# Nanobody variants against a DUF5050 domain-containing protein

The starting design was a 116-residue nanobody (VHH) that sat against a DUF5050 domain-containing protein using all three CDR loops and part of its framework. All structures were computed, and each outcome came from comparing predicted interfaces, with nothing measured.

Target sequence (possibly a single domain of the protein): MAEVVANTGVSKDSGYLYYLGKDGNVWRTKMARGGKKTGGGPEMVASAGVTREDGFLYYIDKGGNVARSPMARGRK

Starting nanobody: EVQLVESGGGLVQPGRSLTLSCAASGFTVGLWITGWYRQAPGKQRELVAAIFVDQTVYADSVKGRFTISRDNAKNSIYLQMNSLRPEDTALYYCAAFDTQTDRDYWGQGTQVTVSS

Here is the predicted structure of the unmutated complex.
């Protein structure tokens, strides 16, 4: 069902959410929005070189790697 | 069209509990980062809790008292708020973030007032 597509091995810090950004790299965020503070926005934490394919959910698994799972047809 | 509709706010006494609900449409809630923010008068909007896949984050001020959850069948997220304090008084927003487009979407908010 799920499969690893890049072995980035990111060490996850608590208090952040990790995700695959639109640039194909691993990003993290505290989801802080509305403030214009130094260091408050999302930040890239690893290069991954992943190109998204339609029909898959991409995420960062417990091992810190980029993984994907199939989505049901018609879902976004 | 992406829509987020909050409900469950109200006036409660300190120490009591409330559950907020957010019904999402226009996207599948499990596929996007979703969460709760709050804004008290005169203050900046701040994160309360967010969920994505198997990851959750909480503001330090609510850790141990609030729990975010997701129900994929109902396309909804929830915020269980326990041990409420007057400092939790705020307008609570449901929000969603599409990591493929870097777009965010916001509900109109539900008021929570914690007062004796």
């Amino acid at each position: 069902m799920a499969e690893v597509v890049a072995n980035t091995g990111v060490s996850k810090d608590s208090g952040y959410l990790y995700y695959l950004g639109k640039d194909g790299n691993v990003w993290r965020t505290k989801m802080a929005r509305g403030g214009k503070k130094t260091g408050g926005g999302p930040e890239m934490v690893a290069s991954a070189g992943v190109t998204r394919e339609d029909g898959f959910l991409y995420y960062i698994d417990k091992g810190g790697n980029v993984a994907r799972s199939p989505m049901a047809r018609g879902r976004k | 069209e992406v829509q987020l509709v909050e409900s469950g706010g109200g006036l409660v006494q300190p120490g009591r509990s409330l559950t907020l609900s957010c019904a999402a449409s226009g996207f599948t809630v499990g596929l996007w980062i979703t969460g709760w923010y709050r804004q008290a008068p005169g203050k900046q909007r701040e994160l309360v809790a967010a969920i994505f896949v198997d990851q959750t984050v909480y503001a330090d001020s609510v850790k141990g008292r609030f729990t975010i959850s997701r129900d994929n069948a109902k396309n909804s997220i929830y915020l269980q708020m326990n041990s409420l304090r007057p400092e939790d008084t705020a307008l609570y927003y449901c929000a969603a973030f599409d990591t493929q487009t870097d777009r965010d979407y916001w509900g109109q908010g539900t008021q929570v007032t914690v007062s004796s």

Residues are numbered sequentially along each chain, without an antibody numbering scheme. In CDR1, T28 and L31 lay against the target's C-terminal stretch, and I33 touched target Y19 and M31. CDR2 covered the target's strands, with F52, V53, Q55 and V57 spread over a surface that included target L17, Y18, Y19 and Y59. CDR3 reached target Y19, K22 and R52. From the framework, Y37 and L47 met target M31, and W106 met target R33.

Each candidate was a mutation of the parent, meaning the best nanobody up to that point, and was compared with it.

## The CDR1 edge and CDR3 at target Y19

F27→E put a carboxylate in place of a CDR1 phenylalanine that only grazed target K76. The candidate underperformed the parent in silico. It had no reliably predicted pose, so its contacts could not be read. Since F27 contributed so little directly, its ring may have served to support the loop.

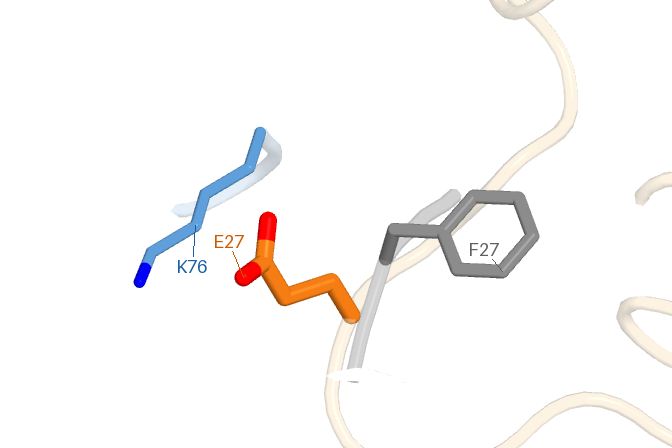
F27→E laid onto the parent's pose near target K76, with the old side chain in gray, the new one in orange and the target in blue. In every panel, a dashed line is a polar contact in that particular model; the text goes by what most predictions agree on, which may be fewer bonds.

In CDR3, F97→M exchanged a ring that rested on target Y19 for a flexible thioether side chain. This mutation outperformed the starting design in silico and was carried forward. M97 still lay against Y19, while binder T99 gained a backbone-to-backbone hydrogen bond with target K22. Binder V57 picked up target M31 as binder I33 and Y37 lost it. The slimmer methionine probably let CDR3 settle differently against the target.

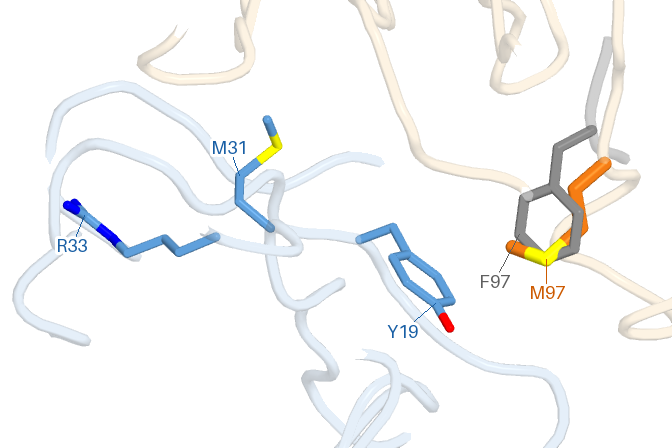
F97→M with target Y19, M31 and R33.

T99→I removed the hydroxyl from a CDR3 residue that touched target Y19 and hydrogen-bonded to target R52 and the K22 backbone. In silico, it underperformed by a wide margin. I99 kept the contact with Y19 but lost the hydrogen bonds. Among other shifts, binder D102 left target K22, while binder I33 and Y37 returned to target M31. Both side chains are β-branched, which suggests that threonine's polarity or smaller size helped hold the loop in place.

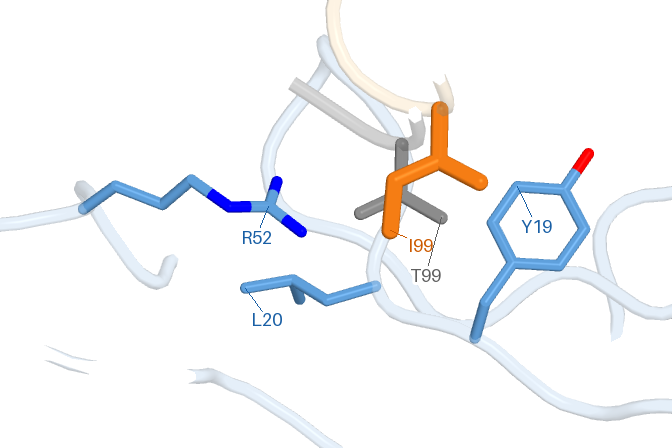
T99→I with target Y19, L20 and R52.

F27→L kept a hydrophobic residue at the CDR1 position that brushed target K76, but removed the ring. The result underperformed in silico. L27 was just as peripheral as F27, so the contacts did not explain the difference. Leucine may have been a poorer fit within the nanobody's own fold.

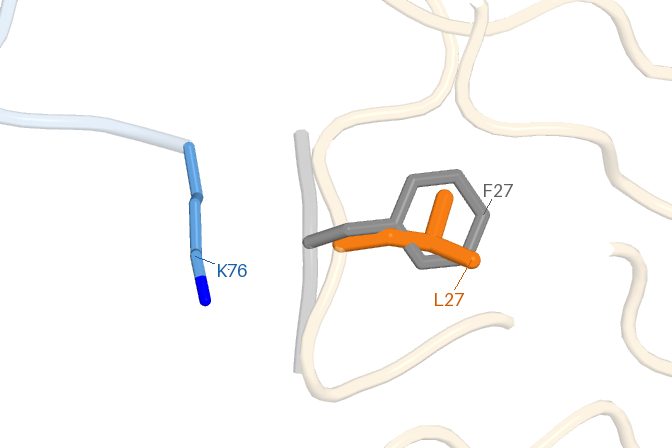
F27→L beside target K76.

## CDR1 near the target's C-terminus and CDR2 along its strands

L31→I moved the branch point of a CDR1 side chain nestled against target L57, M71 and K76. This candidate underperformed the parent in silico. I31 retained only M71. Further away, binder V57 lost target M31, and binder T99 lost its backbone bond to target K22. Branching next to the backbone may have been awkward at this point in the loop.

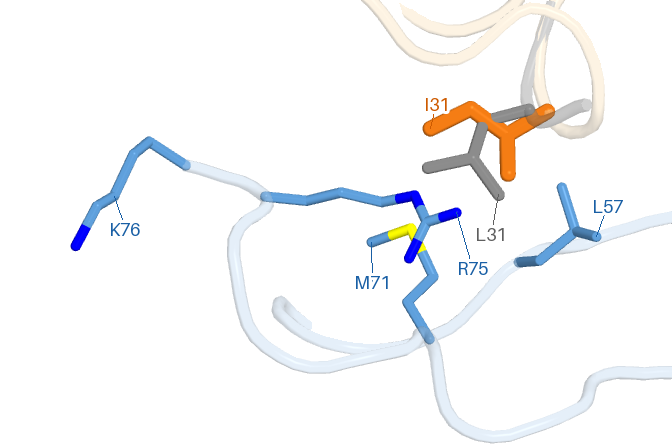
L31→I with target L57, M71, R75 and K76.

Q55→W placed an indole in CDR2, where glutamine had lain across target L17 and Y18 and hydrogen-bonded to the Y18 backbone. It heavily underperformed in silico, and the prediction did not settle on a dependable pose. Tryptophan probably could not reproduce the amide's bond to the strand, and its bulk may have added to the problem.

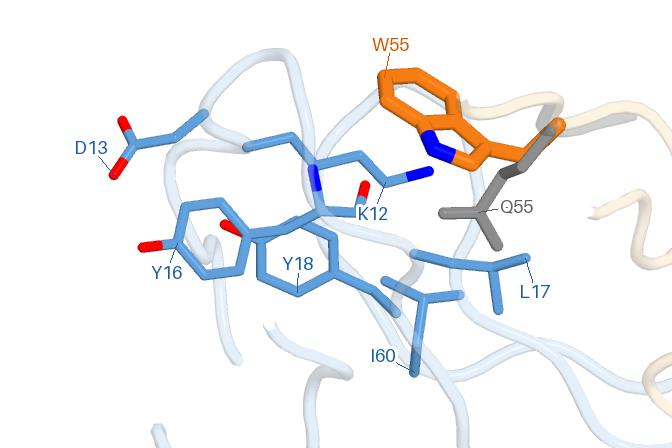
Q55→W laid onto the parent's pose, with target K12, L17, Y18 and I60 among the residues shown.

L31→N put a small amide in place of the leucine that contacted target L57, M71 and K76. Candidate and parent were about level in silico, and leucine was retained. N31 touched M71 and formed a hydrogen bond to the backbone of target A72, which plausibly offset the lost packing. Like leucine and unlike isoleucine, asparagine has no β-branch, consistent with shape mattering more here than hydrophobicity.

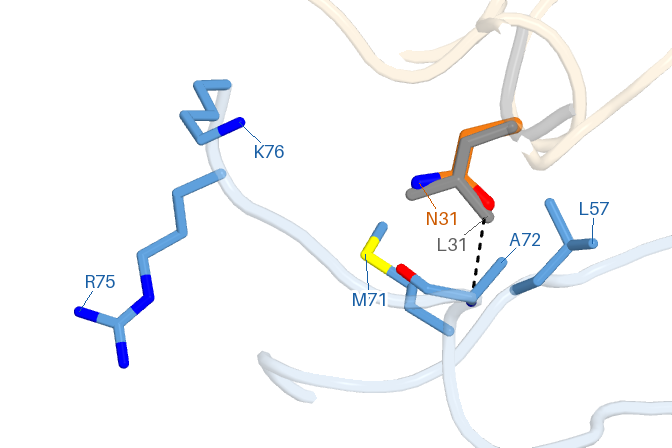
L31→N with target L57, M71, A72, R75 and K76.

Q55→D introduced a shorter, negatively charged side chain at the contact with target L17 and Y18. The mutation underperformed in silico. D55 formed a salt bridge with target K12 in place of glutamine's contacts, and the pose shifted. Binder I33 lost a contact it had in the parent with target L17, and binder T99 lost its bond to target K22. The new charge pair apparently did not make up for leaving the strand.

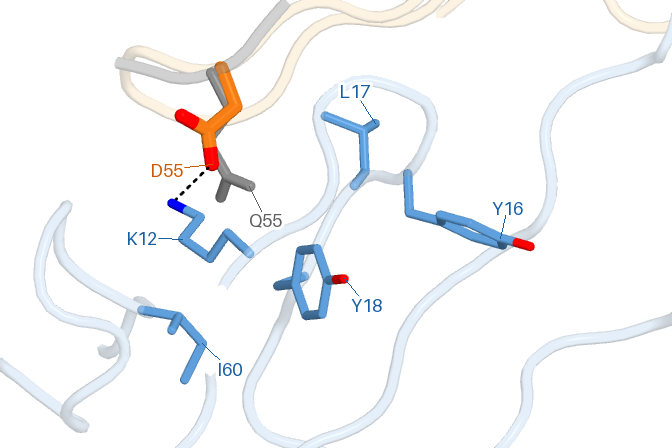
Q55→D with target K12, Y16, L17, Y18 and I60.

F27→P constrained the CDR1 backbone where phenylalanine had skimmed target K76. Against the parent, it underperformed in silico. P27 made no consistent contact with the target, and the backbone bond between binder T99 and target K22 disappeared. With glutamate, leucine and proline all falling short, a structural role for the aromatic ring was the simplest inference.

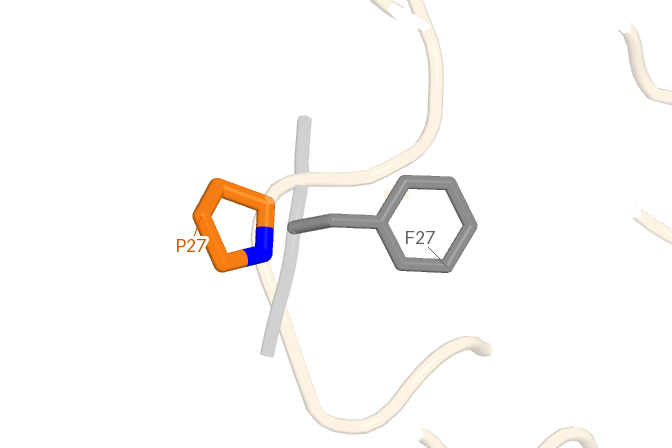
F27→P, with no target residue close enough to be drawn.

Q55→L offered a purely hydrophobic side chain in place of the glutamine that touched target L17 and bonded to the Y18 backbone. This candidate underperformed severely in silico. No trustworthy pose emerged. Leucine is much smaller than tryptophan, so bulk alone was an unlikely explanation for the results at this position. What every replacement lacked was glutamine's long, neutral amide side chain.

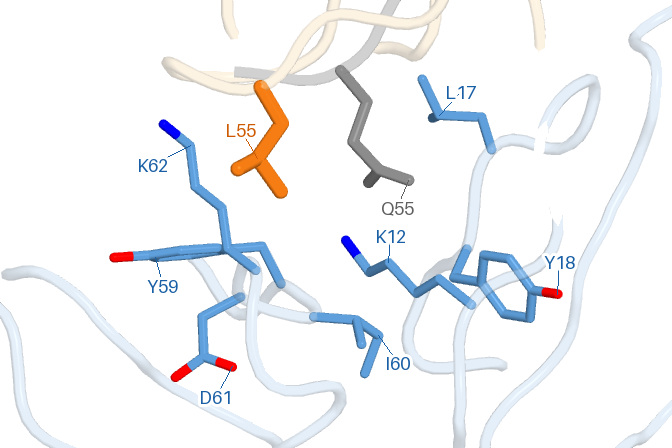
Q55→L with nearby target residues, including K12, L17, Y18, Y59 and I60.

## The surface around target L17 and Y19

M97→W installed a large aromatic group at the CDR3 position where methionine rested on target Y19. The tryptophan version underperformed in silico. W97 reached target T29 and R33 as well as Y19, and R33 also gained a salt bridge with binder D102 and a contact with binder D104. However, binder T99 lost its backbone bond to target K22, and binder V57 left target M31. Those interactions had also been absent with phenylalanine, suggesting that a rigid ring here seated the loop less well, even when it touched more of the target.

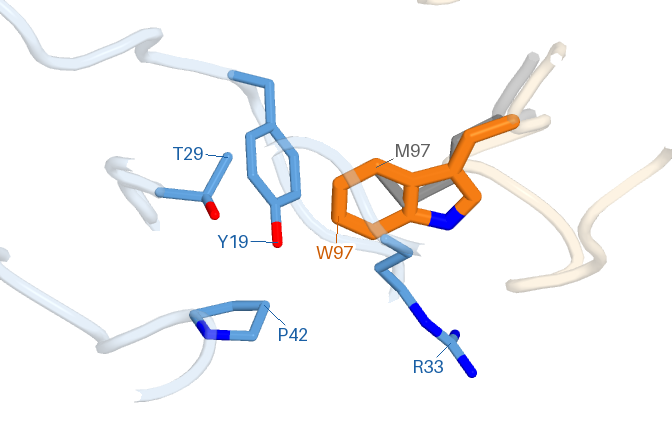
M97→W with target Y19, T29, R33 and P42.

I33→L swapped isomers at a CDR1 position lying against target L17 and Y19. It roughly matched the parent in silico and was not carried forward. L33 touched the same residues, while hydrogen bonds appeared from binder T28 to the backbone of target K76 and from the backbone of binder T99 to target R52. These brought no evident benefit, and the site seemed to accept either aliphatic shape.

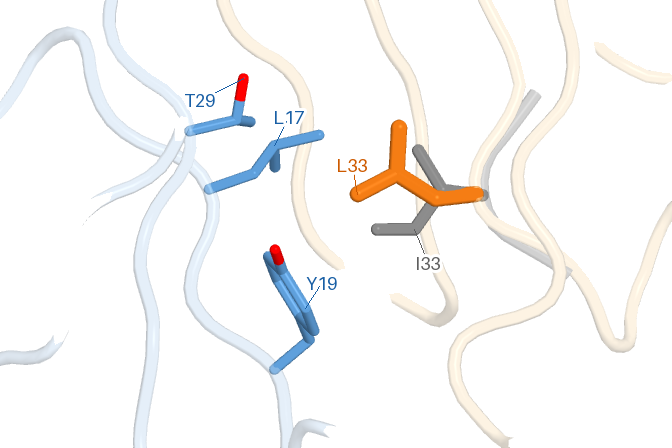
I33→L with target L17, Y19 and T29.

## CDR1 beside target K76 and the flanks of CDR2

W32→R replaced a CDR1 tryptophan that had only glancing contact with target K76. In silico, the candidate outperformed the parent and took its place, carrying F97→M + W32→R. R32 hydrogen-bonded to the backbone of K76, although binder I33 lost target L17 and binder D102 lost target K22. Arginine is long, flexible and rich in hydrogen-bond donors, which probably let it reach a backbone group that the indole could not.

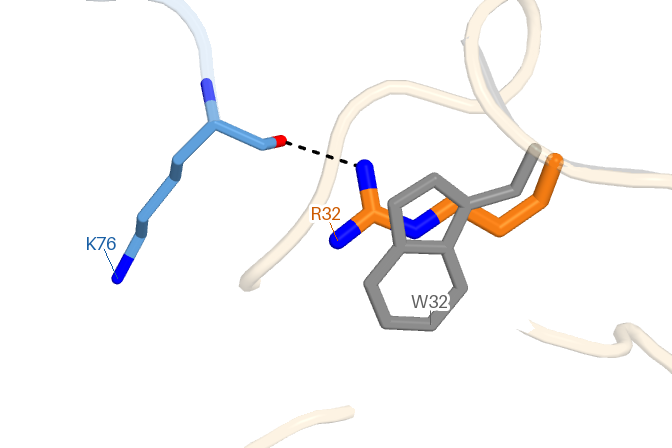
W32→R beside target K76.

V57→Q brought a longer, polar side chain to the CDR2 position that sat against target G15, Y16 and L17. It underperformed the parent by a large margin in silico. Q57 stayed on L17 and hydrogen-bonded to the backbones of target G15 and T29, but lost the close packing against G15 and Y16. Burying an amide costs its interactions with water, and the new bonds probably repaid neither that cost nor the loss of valine's compact fit.

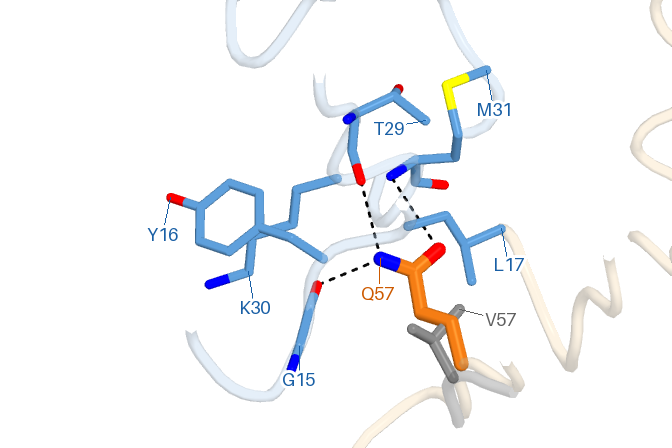
V57→Q with target G15, Y16, L17, T29, K30 and M31.

D54→W exchanged a small CDR2 acid, which scarcely reached target K62, for an indole. The mutation outperformed the parent in silico and was kept alongside M97 and R32. W54 spread across target K12, Y59, I60, D61 and K62 and hydrogen-bonded to the I60 backbone. Elsewhere, binder T28 added a bond to the backbone of target K76, binder D102 regained target K22, and binder D104 formed a salt bridge with target R33. Tryptophan likely suited this little-used patch because its broad face can lie against aromatic rings and lysine methylenes while its NH donates a hydrogen bond.

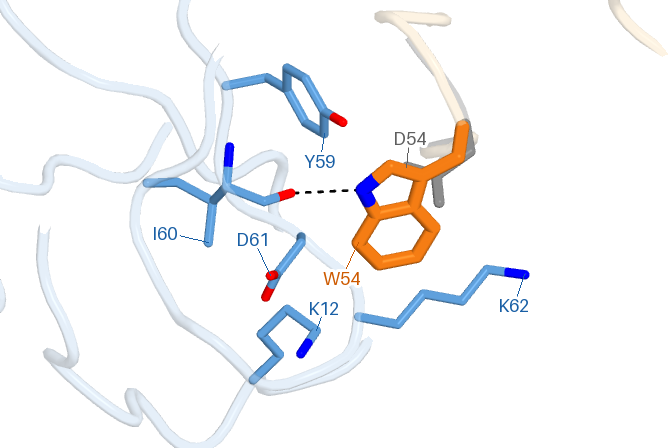
D54→W with target K12, Y59, I60, D61 and K62.

L31→N was then made in this parent, where the leucine touched target L57, M71, R75 and K76. The two designs performed about equally in silico, so the parent stood. N31 contacted only M71, and binder T28 lost its recently added bond to target K76. This time no bond to target A72 appeared, so that bond could not fully explain the tolerance for asparagine. Leucine's wider packing may simply have contributed little.

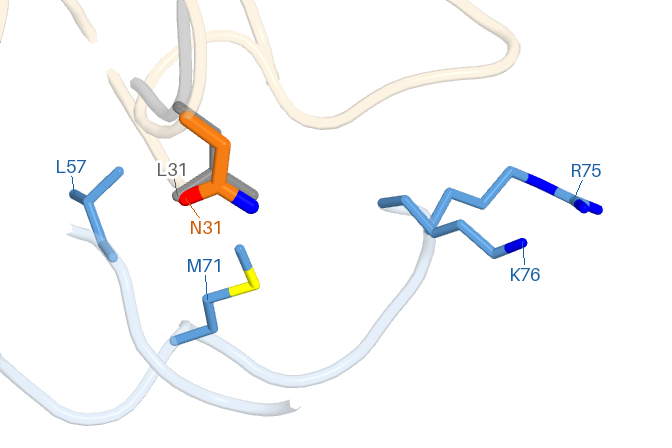
L31→N with target L57, M71, R75 and K76.

## The whole interface

The best design carried W32→R + D54→W + F97→M. It outperformed the starting nanobody by a wide margin in silico, and its interface was predicted with confidence.

Its sequence: EVQLVESGGGLVQPGRSLTLSCAASGFTVGLRITGWYRQAPGKQRELVAAIFVWQTVYADSVKGRFTISRDNAKNSIYLQMNSLRPEDTALYYCAAMDTQTDRDYWGQGTQVTVSS

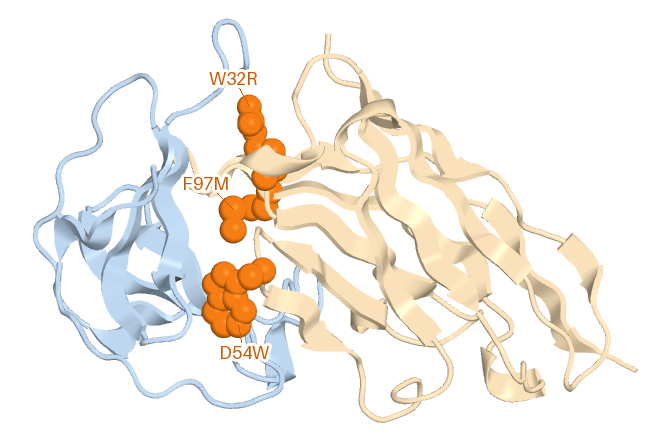
The final complex, with the target in pale blue, the nanobody in pale orange and the side chains that differ from the start as orange spheres.

The predictions favored a binder that combined packing on the target's strands with hydrogen bonds to its backbone. In CDR2, that meant tryptophan at 54 over target Y59 to K62, glutamine at 55 for the backbone of target Y18, and a compact hydrophobic residue at 57 against target G15 to L17. Binder F52 and V53 also lay on the strands but were never varied. In CDR3, the preference was for a flexible methionine at 97 on target Y19 and for threonine at 99, bonded to target K22 and R52. CDR1 did best with arginine at 32 reaching the backbone of target K76 and with phenylalanine retained at 27. It accepted leucine or asparagine at 31, and isoleucine or leucine at 33.

The predictions disfavored hydrophobic replacements at binder positions 55 and 99 and glutamine at 57 most strongly. They also went against aspartate at 55, aromatic rings at 97, isoleucine at 31 and removal of the ring at 27. A new salt bridge or hydrogen bond was not enough in itself: the favored additions came at 32 and 54, where the original side chain had little contact with the target to lose.